# Fitting a nanobody to a basic, partly oily face of ribonuclease P protein

A surface that mixes positive charge with hydrophobic side chains asks two things of a binder. It must cover the oily parts, and it must do so without burying arginines and lysines that have no partner. The target here, the protein component of ribonuclease P from Clostridia, presents just such a surface to a 122-residue nanobody. All structures and binding effects below come from computation, and it would take experiments to confirm them.

Target sequence: MSESKHPLALGRKYSLGSNRQHQYVYRKGKSFPGRHLVLIYLKGRDLRLGVSASSKVGNAVVRNRIRRYMREDFRHVKNQLKCGRYILLARTSAPEAGHQALTRDLRAVLERAKLFRDS

Starting nanobody: QVQLQESGGGSVQAGGSLTLSCAASGYTGEVLASGWFRQAPGKENEGVAAIYELSGMITYADSVKGRFTISRDNAKDTVYLRMNSLKPEDTAIYYCASLYLLGVGSGSKEYWGQGTQVTVSS

The two are predicted to dock like this:
């Protein structure tokens, strides 16, 4: 499910319970840095995605745009990916890099992490 | 190798304040998250506060909300815990932990400090 529809969107203070899955993936997952985003992956039986862009990335308009790019890029490849929990974190360079660079960055980190399934 | 060193612990009366610091040394790389954890005698380790750099999320345990504040100075590679309105129940060994990105393809690693004692007298 896309994070954009959750009433407790990332980037706000929340009770520990509402962000428990996010915190768990941060601590137990494996991190794969790209130039403009970081992937954190935790093996699991379901395919789930969270996207995040902090206030350091930009204002609300910029953050929403960057989150949308990351969700769209992930959607295009999700059927080819191993199951598990994915968190995509925008770095402060993401807005200036643009969507095309984010698309390439996502593919690169997924390939390095060996997260594409064999056919 | 990253080494984390806590400081600022000690004894205070109930209602008092302390600020804990956790300075990192060695090659640290980019930090993803930092946090404070505590262990009181006979209790399990509990998370107290955490700050997640790239997401911007800050979390607190319910027992410390409104009294404790976590912050991070990235230039000094130091995380802080300001503790106000301290209670005897806050007595514990406090540990800092930070999660650092390693090189590409190496993922991340969590490092822990040695702990600093905080004692709150009634």
């Amino acid at each position: 499910m896309s994070e954009s529809k959750h009433p407790l969107a990332l980037g706000r203070k929340y009770s520990l319970g509402s962000n428990r899955q996010h915190q768990y993936v941060y601590r137990k997952g494996k991190s794969f840095p790209g130039r403009h985003l970081v992937l954190i992956y935790l093996k699991g039986r379901d395919l789930r995605l969270g996207v995040s862009a902090s206030s350091k990335v930009g204002n609300a308009v910029v953050r929403n745009r960057i989150r949308r790019y990351m969700r769209e890029d992930f959607r295009h490849v999700k059927n080819q990916l191993k199951c598990g929990r994915y968190i995509l974190l925008a770095r402060t360079s993401a807005p200036e890099a643009g969507h095309q660079a984010l698309t390439r960055d996502l593919r690169a980190v997924l390939e390095r992490a060996k997260l594409f399934r064999d056919s | 190798q990253v080494q984390l060193q806590e400081s600022g612990g000690g004894s205070v009366q109930a209602g008092g304040s302390l600020t804990l610091s956790c300075a990192a040394s060695g090659y640290t790389g980019e930090v993803l998250a930092s946090g404070w954890f505590r262990q009181a005698p006979g209790k399990e380790n509990e998370g107290v506060a955490a700050i997640y750099e790239l997401s911007g999320m800050i979390t607190y345990a319910d027992s410390v909300k409104g009294r404790f504040t976590i912050s991070r100075d990235n230039a000094k590679d130091t995380v802080y815990l300001r503790m106000n309105s301290l209670k005897p129940e806050d007595t514990a060994i406090y540990y800092c932990a930070s999660l650092y990105l390693l090189g590409v393809g190496s993922g991340s690693k969590e490092y822990w400090g040695q702990g600093t004692q905080v004692t709150v007298s009634s």

Residues are numbered sequentially along each chain, with no antibody numbering scheme. In the starting model, the nanobody's E30, E53 and E110 form salt bridges with the target's R91, K56 and R27. CDR2 lies along the target helix carrying H22, Q23 and Y26, while leucines from CDR2 and CDR3 reach the neighboring strands. Every swap is made in the nanobody, and each trial builds on the current lead, which at first is the starting design.

## The target's strands and R91

Trial 1 makes I58->L/S108->G, and predicted affinity is lower. I58 in CDR2 has no persistent contact, but S108 in CDR3 hydrogen-bonds to the target's S31. Glycine lacks the hydroxyl and loosens the loop, and the variant cannot be placed reliably on the target. The serine is the likelier loss, though the paired swaps leave that open.

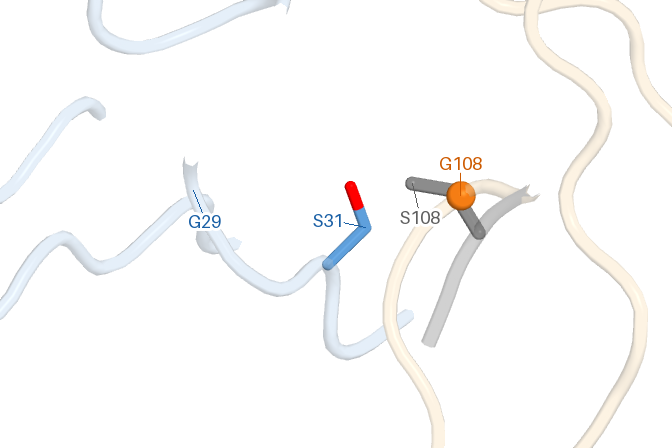
S108->G near target G29 and S31, overlaid on the earlier pose, with the old side chain gray, the new one orange and target residues blue. Here and below, any dashes link polar atoms that lie close in one sampled model; some don't hold up in repeat predictions, and the text doesn't count them.

With E30->T in trial 2, predicted affinity decreases. This CDR1 glutamate pairs with R91 on a target loop, whereas threonine is shorter and uncharged. No dependable binding pose emerges, which suggests that the salt bridge helps position the nanobody.

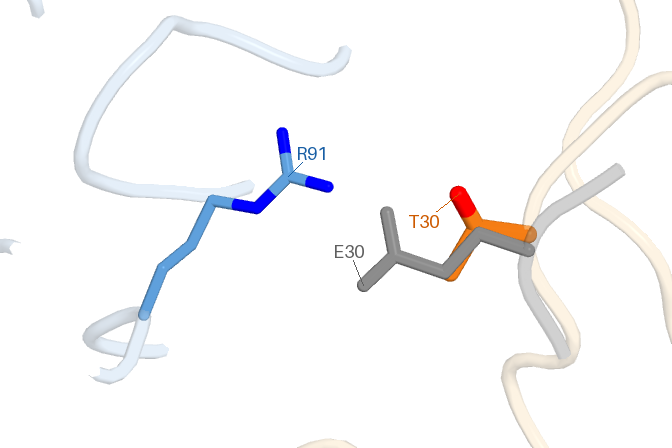
E30->T beside target R91, overlaid on the earlier pose.

Trial 3, L54->N/I58->V, ranks lower. L54 in CDR2 rests against the target's V38 and L89, while I58 has no regular partner. The variant's placement is uncertain. A polar amide would be a poor match for those two hydrocarbon side chains, although neither swap is tested alone.

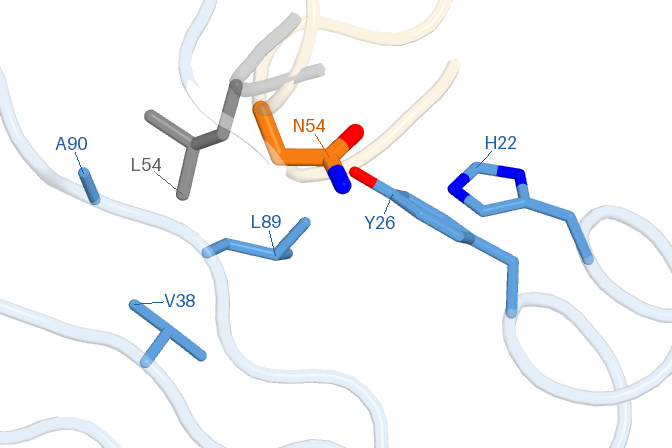
L54->N among target H22, Y26, V38, L89 and A90, overlaid on the earlier pose.

In trial 4, E30->W/V104->L gives lower predicted affinity. V104 in CDR3 lies against the target's R112, and leucine adds bulk there. Tryptophan could in principle stack on R91, but it cannot supply the glutamate's charge. As with threonine at position 30, the model settles on no clear pose.

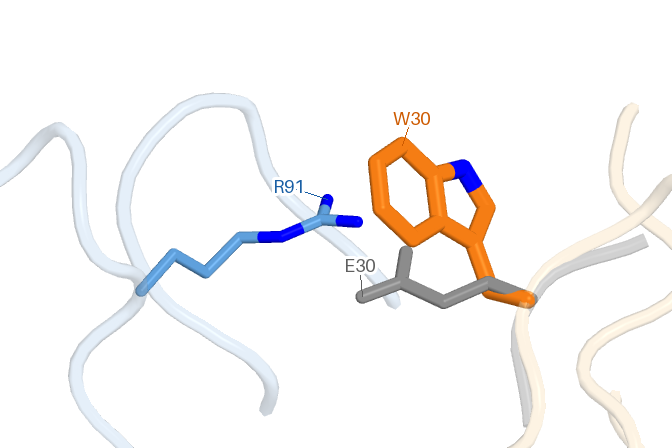
E30->W beside target R91, overlaid on the earlier pose.

## Around Y26 and the K56 edge

Trial 5 introduces L32->W, and predicted affinity decreases. This CDR1 leucine only grazes the target's Y26 and S31, so there might seem to be space to fill. With tryptophan, however, the binding mode is unresolved. Light contact need not mean there is room for a rigid double ring.

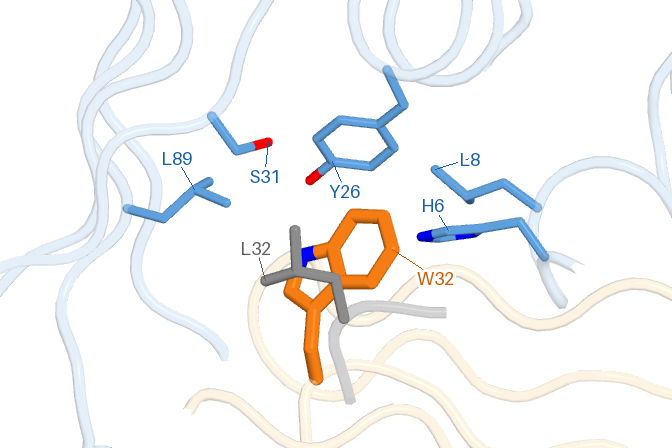
L32->W with target H6, L8, Y26, S31 and L89.

G56->Y/L99->Y, in trial 6, ranks lower. G56 in CDR2 skims the target's S54, and L99 in CDR3 sits against its Y26. Both positions gain an aromatic ring, and the variant has no trustworthy pose. Crowding at either could be responsible.

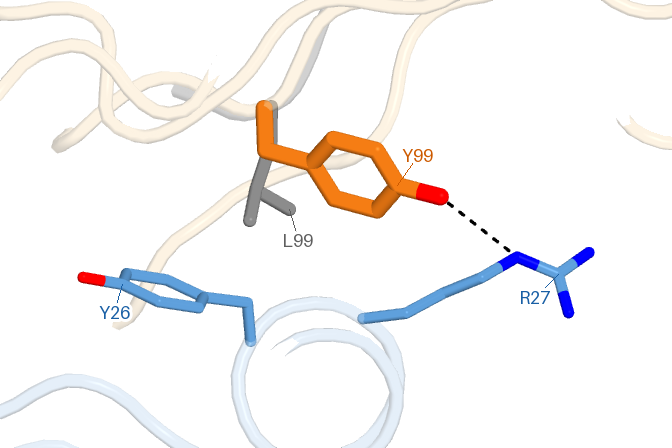
L99->Y next to target Y26 and R27.

For trial 7, G56->R/I58->V, predicted affinity is lower. I58 again has no lasting contact to lose. At position 56, a long cation replaces the glycine beside the target's S54, not far from its K56. Repulsion or bulk may be at work, but the pose is too uncertain to tell.

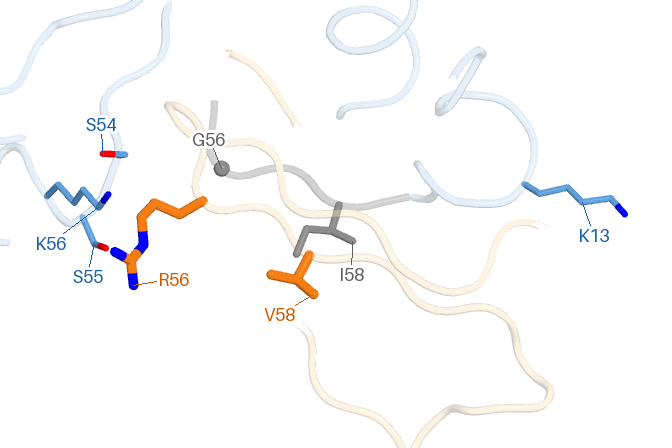
G56->R/I58->V near target K13, S54, S55 and K56.

Trial 8 makes L99->R/V104->P, and predicted affinity increases. Both new CDR3 residues touch the target only lightly. R99 brushes Y26 and R27 where leucine leaned on Y26, and P104 brushes P33 where valine met R112. The gains appear elsewhere as the nanobody shifts: its L32 and L54 form backbone hydrogen bonds to the target's Y26, and its M57 settles against Q23.

Proline restricts a loop's shape, and arginine can keep its charged tip in water, so the pair may let the other loops seat better. Neither swap can be credited alone, and both pass into the current lead.

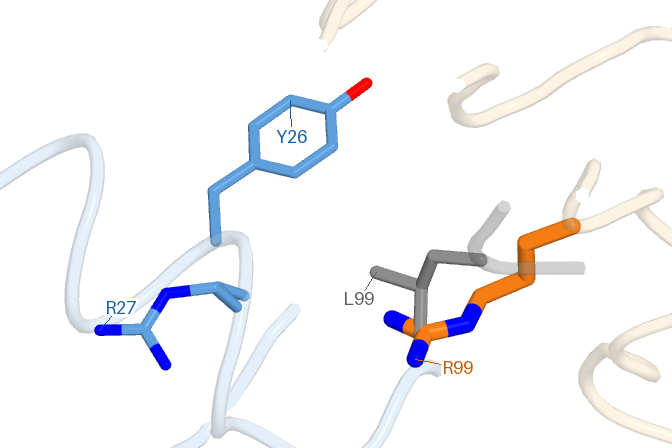
L99->R next to target Y26 and R27.

## The helix face and its neighbors

After G29->S/T59->S in trial 9, predicted affinity is higher. Position 29 in CDR1 has no sustained contact as either residue. T59 in CDR2 lies against the target's Q23 in the shifted pose, and the smaller serine only skims it. These contacts do not explain the gain. Both serines join the current lead.

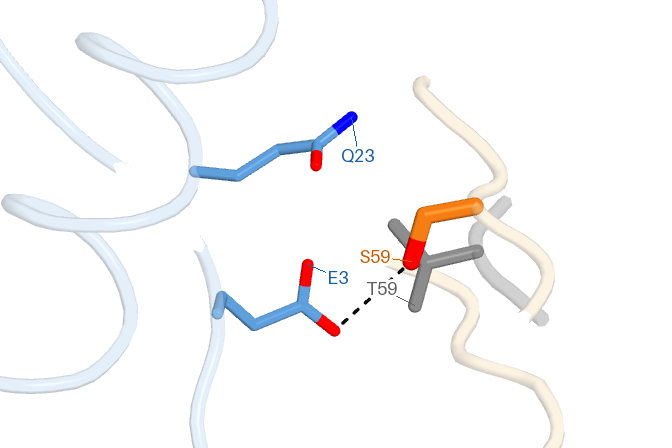
T59->S with target E3 and Q23.

Trial 10, E30->L/L32->Y, ranks far lower. By now L32 nestles against the target's Y26 and I40 as well as making its backbone hydrogen bond, and E30 still pairs with R91. The variant removes that charge, puts a larger ring in the leucine's place and has no reliable pose. Both positions have already fared poorly with single swaps, so both may contribute.

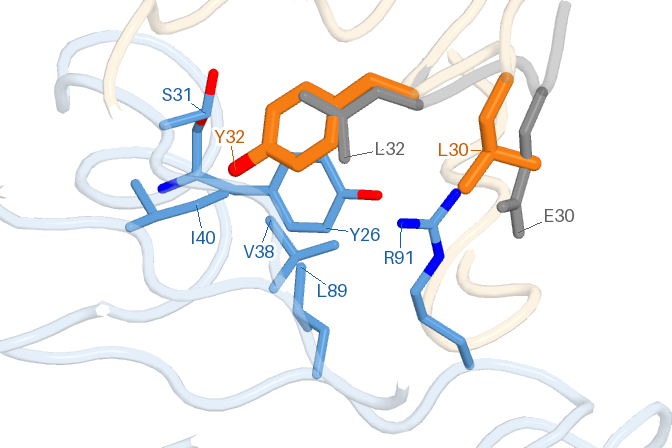
E30->L/L32->Y among target Y26, S31, V38, I40, L89 and R91, overlaid on the earlier pose.

Trial 11 tests G56->R alone, and predicted affinity decreases sharply. The glycine's faint contact with the target's S54 gives way to an unresolved pose, and this time one swap is responsible. Since the tyrosine variant also lost ground, bulk or the loss of glycine's backbone freedom is a more general explanation than charge.

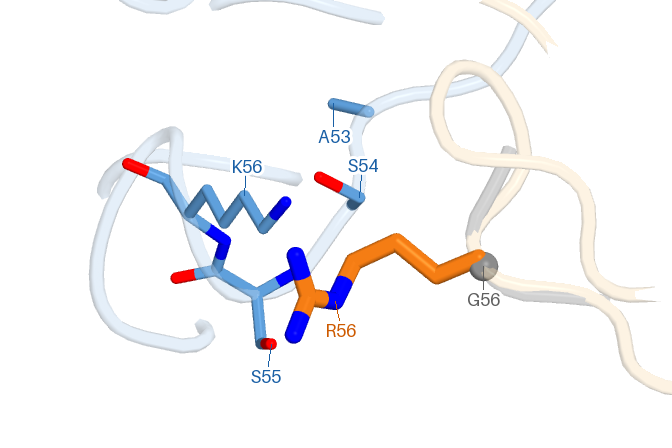
G56->R near target A53, S54, S55 and K56, overlaid on the earlier pose.

With M57->H in trial 12, predicted affinity is much lower. Methionine lies along the target's N19 and H22, whereas histidine keeps only a glancing contact with N19. The nanobody moves: its L54 gains a backbone-to-backbone hydrogen bond with the target's S54, and its S59 meets L16 and hydrogen-bonds to Q23. Those additions do not compensate, probably because a flexible, nonpolar chain follows this helix better than a short polar ring.

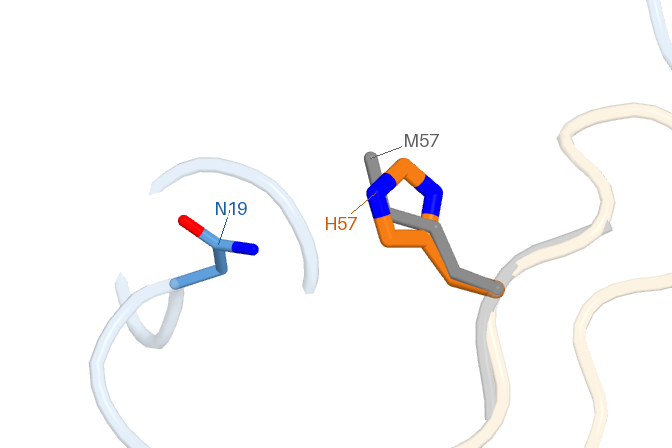
M57->H near target N19, with the old binder overlaid on the new pose.

S55->G/L101->V, in trial 13, ranks far lower. In CDR2, glycine gives up the serine's contact with the target's H22. In CDR3, valine keeps the leucine's contact with V38 and adds P33, but the pose changes. The nanobody's E30 gains contacts with R91 and the T92 backbone, and its E53 hydrogen-bonds to S52.

Meanwhile the nanobody loses the L32 hydrogen bond to Y26, the E53 salt bridge to K56 and the L54 contact with V38. Those interactions seem to matter more than their replacements, whichever swap causes the movement.

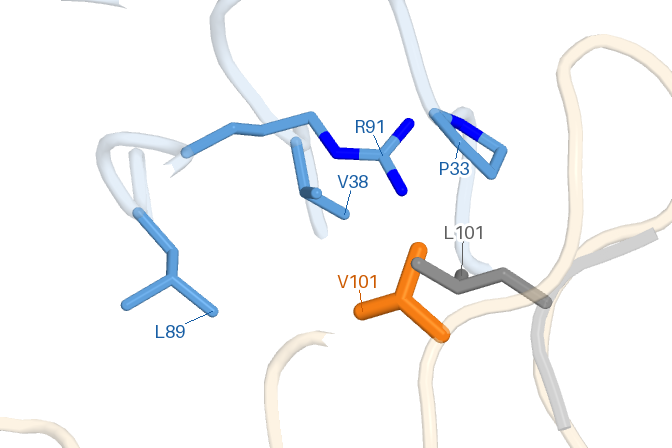
L101->V with target P33, V38, L89 and R91.

Trial 14 makes S34->M/S55->A, and predicted affinity decreases. Position 34 in CDR1 stays out of regular contact. A55 rests on the target's Y26 where serine met H22, and the nanobody's M57 loses its hold on N19. The nanobody's R72 also comes close to the target's K56. Weaker helix contact and like charges in proximity could both cost something, but the two swaps cannot be separated.

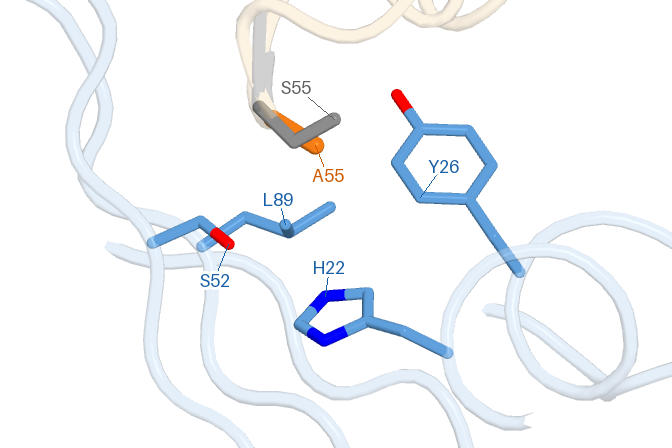
S55->A with target H22, Y26, S52 and L89.

## CDR3 beside R112

In trial 15, G105->E raises predicted affinity. The glycine lightly touches the target's P33 and R112, and the glutamate makes no persistent contact, so direct interactions do not account for the gain. A negative charge near a basic surface may help at longer range, or the swap may steady the loop. This variant becomes the current lead.

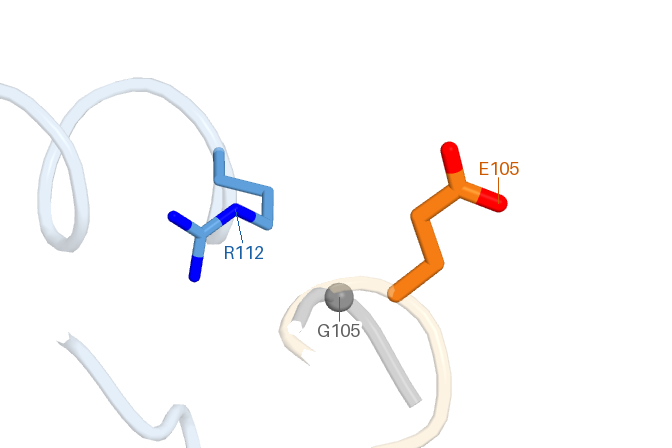
G105->E near target R112.

## What this surface asks for

The best design carries G29->S/T59->S/L99->R/V104->P/G105->E. Its predicted affinity is far higher than the starting design's, and its interface is modelled with confidence.

Final nanobody: QVQLQESGGGSVQAGGSLTLSCAASGYTSEVLASGWFRQAPGKENEGVAAIYELSGMISYADSVKGRFTISRDNAKDTVYLRMNSLKPEDTAIYYCASRYLLGPESGSKEYWGQGTQVTVSS

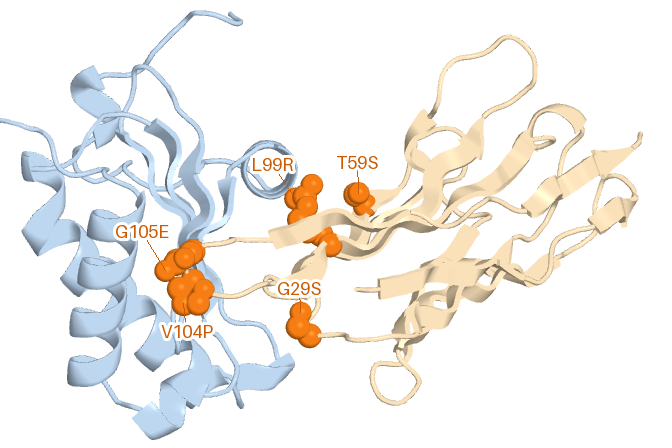
The final complex, with the target pale blue, the nanobody pale orange and side chains that differ from the start as orange spheres.

The predictions favor an interface centered on the target's Y26, which hydrogen-bonds with the backbone at nanobody positions 32, 53 and 54 and lies against L32, Y52 and S55. Leucine-sized hydrophobic side chains at binder positions 32, 54 and 101 cover the target's I40, V38 and L89. A flexible methionine at 57 follows the helix across N19, H22 and Q23.

Around that core, the models favor glutamates at binder positions 30 and 53 for the target's R91 and K56. The nanobody's S108 offers a hydroxyl to S31, while its Y52 and R99 hydrogen-bond to R27, the latter through the target's backbone. The favored CDR3 also carries proline at 104 and glutamate at 105, though neither makes close contact.

The predictions argue against removing the acid at 30, placing aromatic rings at 32, putting a bulky residue in place of G56 or using histidine at 57. With less certainty, they also favor leaving L54, S55, L101 and S108 alone. On this surface, a swap is best judged by how the whole nanobody sits afterward, because added contacts can accompany a much lower predicted affinity.